# A nanobody against ubiquitin from Halobacillus salinus

The surface of Halobacillus salinus ubiquitin that this nanobody covered was built mainly from strands and their neighbouring loops, with aromatic, aliphatic and charged side chains close together. All structures and binding effects described here were computed, and none was measured.

Target sequence: MYIQVTVDLKHYNQDEIDLRLSDHTTISRLIDLAFQVQEVANKPRDGGWVKIANKRIVCNGSDTLESGGVTSGDRIEIL

Starting nanobody: QVQLQESGGGLVQAGGSLRLSCAASGNSISDYDMGWYRQAPGKEREFVAAISTRGSTPYADSVKGRFTISRDNAKNTVYLQMNSLKPEDTAVYYCASSNGKYWGQGTQVTVSS

The predicted pose of the binder on its target:
Amino acid sequence: MYIQVTVDLKHYNQDEIDLRLSDHTTISRLIDLAFQVQEVANKPRDGGWVKIANKRIVCNGSDTLESGGVTSGDRIEIL
Amino acid sequence: QVQLQESGGGLVQAGGSLRLSCAASGNSISDYDMGWYRQAPGKEREFVAAISTRGSTPYADSVKGRFTISRDNAKNTVYLQMNSLKPEDTAVYYCASSNGKYWGQGTQVTVSS
């Protein structure tokens, strides 16, 4: 199922972006796509973690959007 | 199925320390990323610290440098060492799996000035 999310890149000094992805997409791939689009050259800190802001849960890069409980309209902060 | 139980909370003076434990029963936690969250009265639950199966440990900015998360897979337990406690650290502290599927019942931490 495809969902739309807002990815917050404030910790990497880049503007937020909206992505439309399958909810089978891993957190690691979401981070890679966001970094690619916003031209972030650095690796994600601590091996890649996100906070799902409106659900207040932190997920590691191996979780999928679905397993992390992400739904369309959620805001995802890359830590 | 995993059941999580926090312990080690209590009343402590500002500047003091506490160590929280999260004992898991049922299945092993060795394959799970684990985390600590907290909720003060009238506030939303917030992230405190997490630890991956490989030992990666992100912290909330408000606790970085003061709190340390660790895990002992042999004891099926996750720990949170809290140093230099402040009144704003007062909250119920919850242990959880990183996917939010398993949650403990919480342990109260109260920091008096």

Numbering ran sequentially along each chain and followed no antibody scheme. At the start, the binder's CDR1 and CDR2 loops gathered around target Trp49. Its framework residues Tyr37 and Phe47 lay against target Ile57 and Val58, and its Glu44 formed a salt bridge with target Arg56. Each design was made from the best one so far, called the baseline, and compared with it.

## 1. Serine 52 to threonine

Binder Ser52, in CDR2, rested against target Trp49. The swap to threonine was a large predicted loss for binding. No reliable complex emerged, suggesting that even an added methyl group was hard to fit beside the tryptophan.

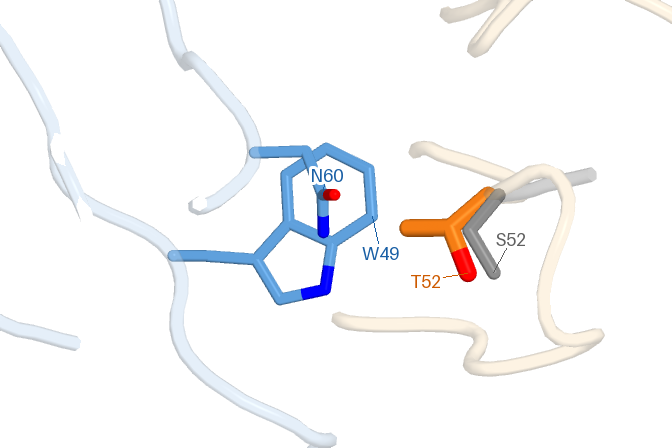
Serine 52 to threonine, overlaid on the baseline pose near target Trp49 and Asn60, with the old side chain gray, the new one orange and target residues blue. Here and below, any dashes link polar atoms that lie close in one sampled model; the text follows the consensus of the predictions, so the two can differ.

## 2. Serine 56 to valine

Binder Ser56, also in CDR2, hydrogen-bonded to target Trp49 and the backbone of target Asp46. With valine, the complex was likely looser than the baseline. Valine touched Asp46 but made neither bond, so the missing hydroxyl was a plausible cause.

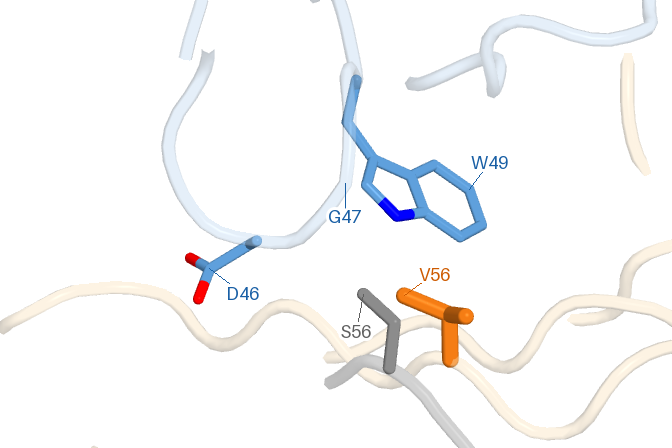
Serine 56 to valine, with target Asp46, Gly47 and Trp49.

## 3. Glycine 100 to lysine

Binder Gly100, in CDR3, only grazed target Ile57. The sequence containing lysine was predicted to bind far more loosely. The binder could not be placed with confidence, perhaps because the loop needed glycine's small size or backbone freedom.

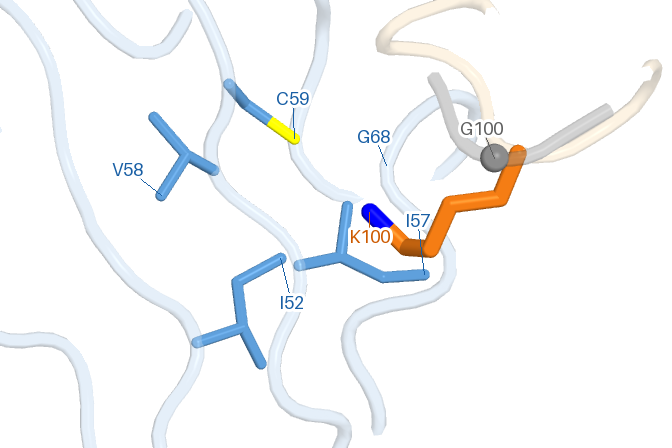
Glycine 100 to lysine, overlaid on the baseline pose near target Ile57, Val58 and Cys59.

## 4. Serine 98 to tyrosine

Binder Ser98, in CDR3, had no consistent contact with the target. Tyrosine there was a computed loss for binding. The ring found no steady partner either, although binder Asn99 now touched target Cys59. These contacts did not explain the loss.

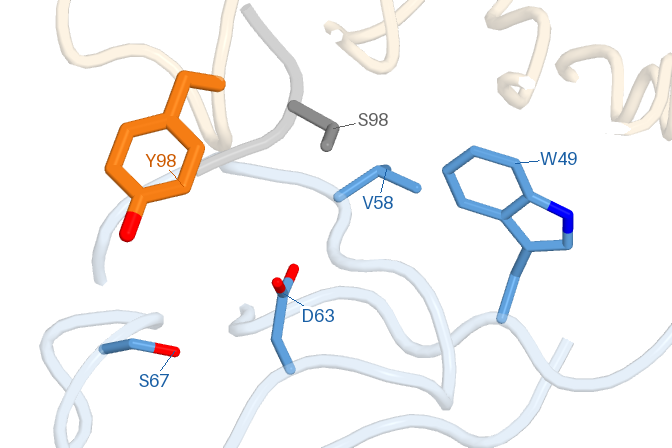
Serine 98 to tyrosine, with target Trp49, Val58, Asp63 and Ser67.

## 5. Serine 56 to arginine

This swap again replaced the binder serine that bonded to target Asp46 and Trp49. The modelled complex was likely much looser than the baseline, and its arrangement was uncertain. Arginine might have paired with the aspartate, but the site seemed to prefer a short polar group.

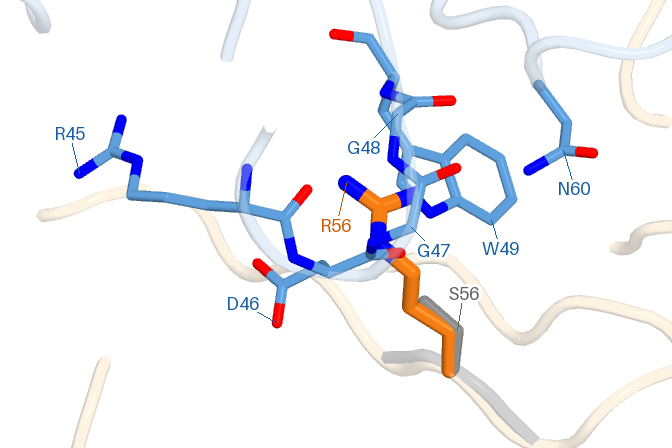
Serine 56 to arginine, overlaid on the baseline pose near target Asp46, Gly47 and Trp49.

## 6. Proline 58 to tyrosine

Binder Pro58, in CDR2, lay against target Asp46 and Trp49. The tyrosine version was expected to bind far more weakly. No dependable pose was found, possibly because the aromatic ring was too large for the space.

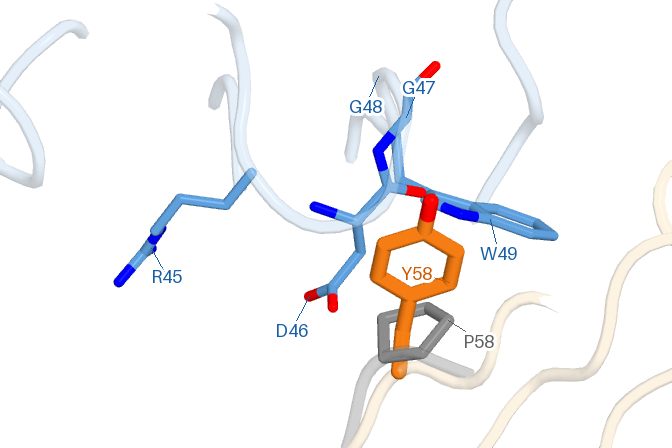
Proline 58 to tyrosine, overlaid on the baseline pose near target Asp46, Gly48 and Trp49.

## 7. Aspartate 33 to asparagine

Binder Asp33, in CDR1, touched target Trp49 and sat near the like charge of target Asp63. Asparagine was a predicted gain for binding, and this design became the baseline. Asn33 lay against target Asn60 and hydrogen-bonded to target Ser62, while binder Trp103 met target Ile57. The neutral amide probably relieved repulsion with little change in size.

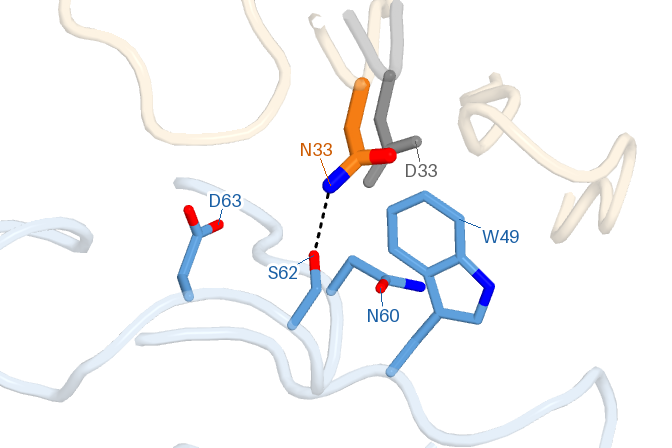
Aspartate 33 to asparagine, with target Trp49, Asn60, Ser62 and Asp63.

## 8. Isoleucine 51 to tyrosine

Binder Ile51, in CDR2, just brushed target Trp49. With tyrosine, the predicted complex was much looser than the baseline. Tyr51 made no lasting target contact, and binder Asn33 lost its bond to target Ser62. This position usually faces into a nanobody's own fold, so the ring may have disturbed the loops indirectly.

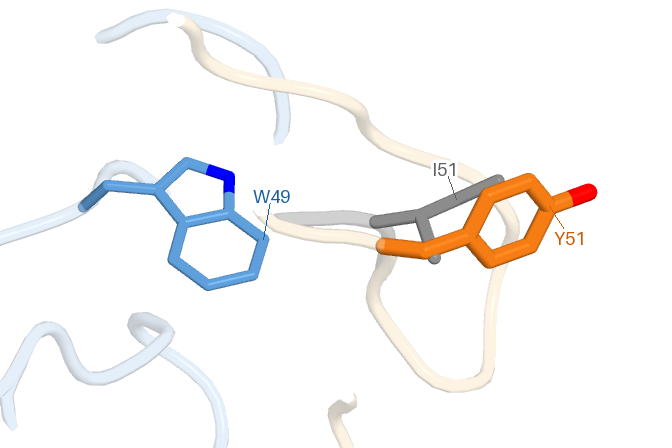
Isoleucine 51 to tyrosine, with target Trp49.

## 9. Serine 52 to proline

Binder Ser52 still leaned on target Trp49. The sequence containing proline bound far more loosely in the prediction. Proline kept that contact, but binder Ser56 now bonded to Trp49 through its backbone instead of its side chain, and binder Asn33 let go of target Ser62. The rigid ring probably distorted a closely fitted loop.

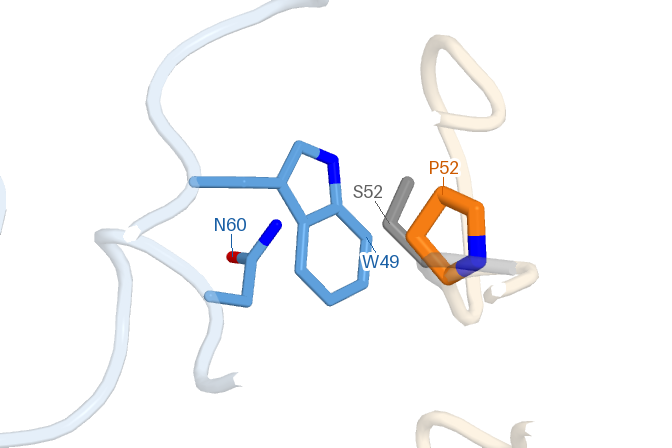
Serine 52 to proline, with target Trp49 and Asn60.

## 10. Proline 58 to valine

In this baseline, binder Pro58 touched target Trp49. Valine was a computed gain for binding and was carried forward. It kept that contact and also reached target Leu79, although binder Asn33 lost its bond to target Ser62. A compact, branched hydrocarbon seemed to suit the space between these nonpolar side chains.

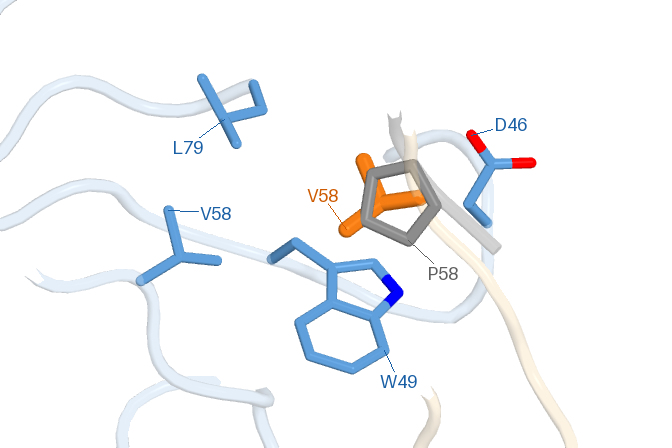
Proline 58 to valine, with target Asp46, Trp49, Val58 and Leu79.

## 11. Serine 56 to tryptophan and valine 58 to leucine

Binder Ser56 bonded to target Asp46 and Trp49, while binder Val58 touched target Trp49 and Leu79. With both swaps, the complex was likely looser than the baseline. Trp56 lay on target Asp46 and Gly47 without serine's bonds, and Leu58 kept Trp49 but lost Leu79. Hydrogen bonds gained from binder Asn33 to target Ser62 and from binder Ser98 to target Asp63 apparently did not compensate. Neither swap could be blamed alone.

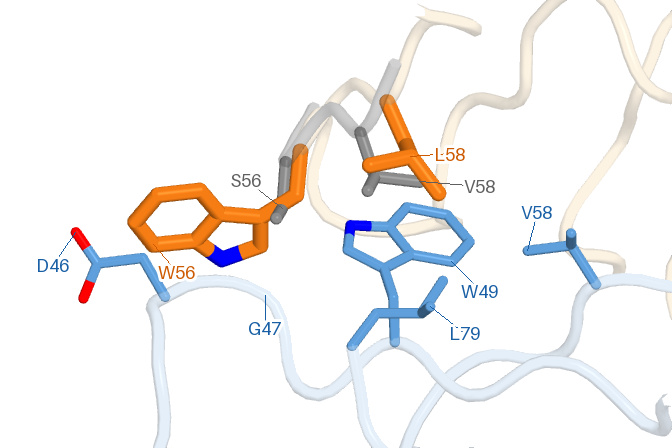
Serine 56 to tryptophan and valine 58 to leucine, with target Asp46, Gly47, Trp49 and Leu79.

## 12. Serine 52 to threonine

Binder Ser52 remained against target Trp49, now in a baseline carrying Asn33 and Val58. The threonine sequence was predicted to bind more loosely. Thr52 touched target Trp49 and Asn60, but binder Ser56 lost its bond to Trp49, and binder Arg45 came near the like charge of target Arg56. The extra bulk may have nudged the binder out of position.

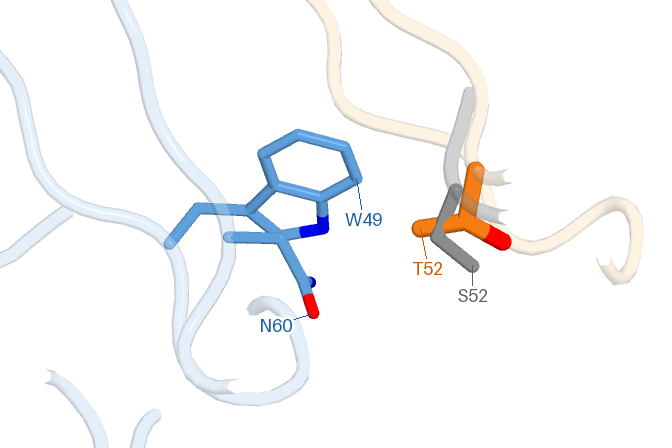
Serine 52 to threonine, with target Trp49 and Asn60.

## 13. Asparagine 99 to tyrosine

Binder Asn99, in CDR3, hydrogen-bonded to the backbone of target Ser67 and touched target Gly68. Tyrosine was a modelled loss for binding. It lay against both residues but dropped the backbone bond, which the shorter amide was probably better shaped to make.

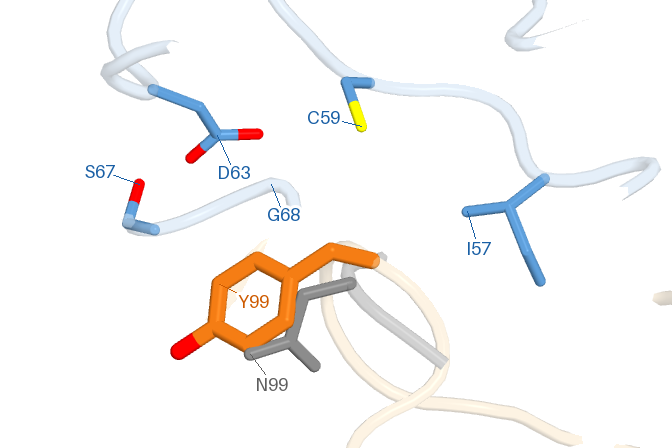
Asparagine 99 to tyrosine, with target Cys59, Asp63, Ser67 and Gly68.

## 14. Serine 98 to asparagine

Binder Ser98 now skimmed target Ile57, Val58, Cys59 and Asp63. With asparagine, the complex was likely tighter, and this design became the baseline. Asn98 held no steady target contact itself, but binder Asn99 gained contact with Cys59 and a hydrogen bond to Asp63. The benefit may have come through the shape of CDR3.

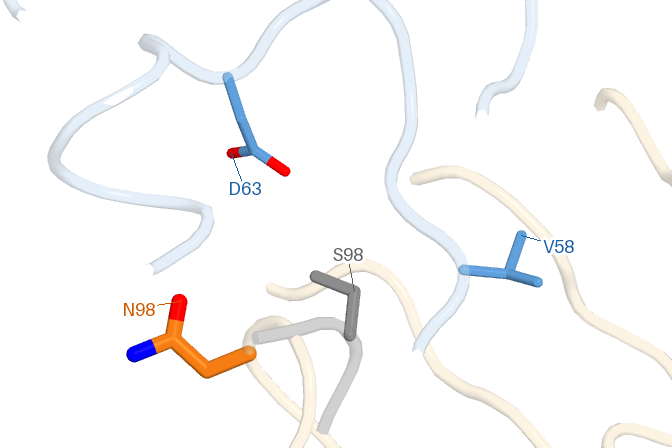
Serine 98 to asparagine, with target Val58 and Asp63.

## 15. Serine 52 to isoleucine

Here binder Ser52 touched target Trp49 and Asn60. The isoleucine sequence was expected to bind far more loosely. It gave no trustworthy complex, consistent with a cramped site where every larger residue tried had fared worse than serine.

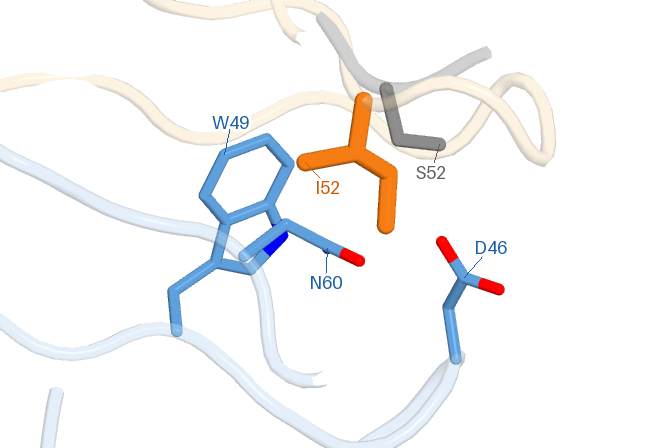
Serine 52 to isoleucine, overlaid on the baseline pose near target Asp46, Trp49 and Asn60.

## 16. Asparagine 99 to tyrosine

Binder Asn99 now touched target Cys59 and Gly68 and bonded to target Asp63 and the backbone of target Ser67. Tyrosine was a large predicted loss for binding. It touched all these residues and still bonded to Asp63, but again lost the Ser67 backbone bond. Broader contact apparently could not replace that interaction.

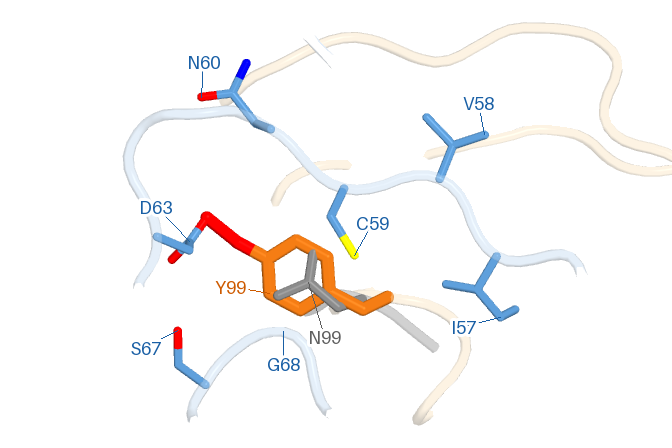
Asparagine 99 to tyrosine, with target Cys59, Asp63, Ser67 and Gly68.

## 17. Asparagine 33 to tyrosine and threonine 57 to serine

Binder Asn33 hydrogen-bonded to target Asp63, while binder Thr57, in CDR2, only brushed target Trp49. The modelled complex with both swaps was likely tighter, and both were kept. Tyr33 preserved the Asp63 bond and spread across target Trp49, Cys59 and Asn60, whereas Ser57 stayed marginal.

Elsewhere, binder Arg54 and the backbone of binder Ser56 engaged target Asp46, and binder Arg45 bonded to the backbone of target Arg56. Binder Asn99 gave up target Cys59 and Asp63. The uncharged ring offered a plausible explanation for the gain, but neither swap was tested alone.

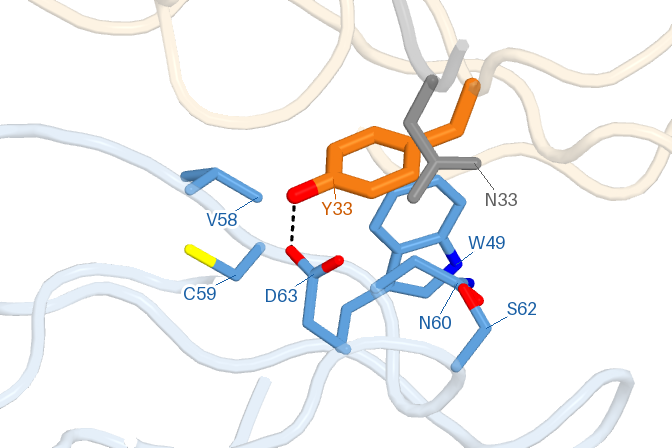
Asparagine 33 to tyrosine, from the design also carrying threonine 57 to serine, with target Trp49, Cys59, Asn60 and Asp63.

## 18. Valine 58 to threonine

Binder Val58 sat against target Trp49 and Leu79. The sequence containing threonine was predicted to bind far more loosely. Thr58 kept Trp49 and bonded to target Asp46, but lost Leu79. Binder Tyr33 also lost its Cys59 contact and Asp63 bond, and binder Arg45 its bond to target Arg56. Since threonine and valine have similar shapes, polarity was the likely problem.

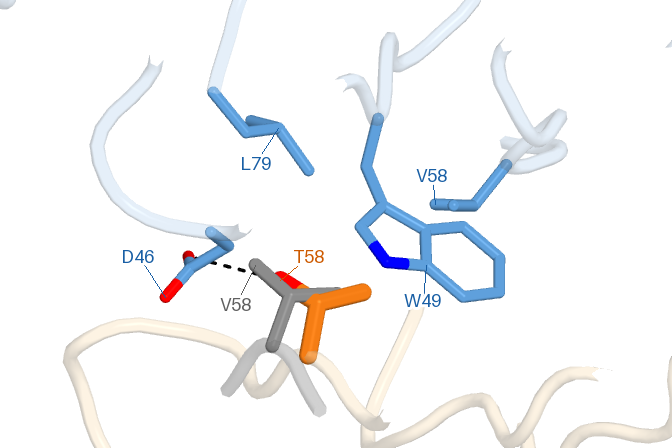
Valine 58 to threonine, with target Asp46, Trp49, Val58 and Leu79.

## What the predictions favored

Design 17 was the best overall, carrying Tyr33, Ser57, Val58 and Asn98. Its interface was modelled with confidence, and it was predicted to bind far better than the start.

Final nanobody: QVQLQESGGGLVQAGGSLRLSCAASGNSISDYYMGWYRQAPGKEREFVAAISTRGSSVYADSVKGRFTISRDNAKNTVYLQMNSLKPEDTAVYYCASNNGKYWGQGTQVTVSS

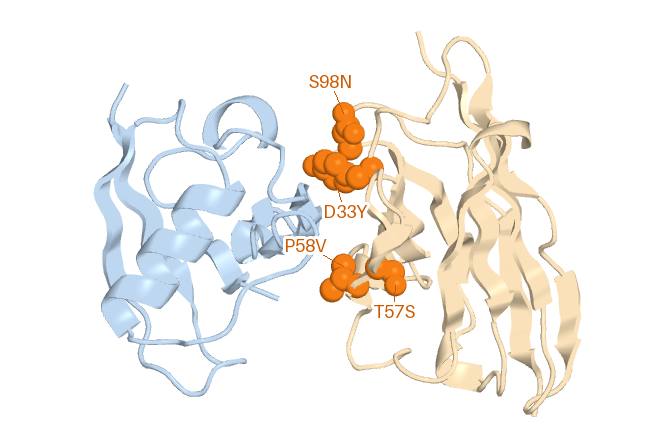
The final complex, with the target pale blue, the binder pale orange and the side chains that differ from the start as orange spheres.

The predictions favored a close fit around target Trp49. That meant small serines at binder positions 52 and 56, both finally hydrogen-bonded to target Asp46, and a compact, nonpolar valine at 58 reaching target Leu79. Near target Asp63, they favored an uncharged hydrogen-bonding residue at binder 33, with tyrosine best when accompanied by Ser57.

In CDR3, they favored asparagine at 98, probably for loop shape, and at 99, for bonding to the backbone of target Ser67 and Gly68. The binder's framework residues Tyr37, Glu44, Arg45, Phe47 and Trp103 held the target stretch from Lys55 to Val58, though none was varied.

The changes to avoid, by these predictions, were negative charge at binder 33, bulkier residues at 51, 52, 56, 99 and 100, tyrosine at 98, and an aromatic or polar side chain at 58.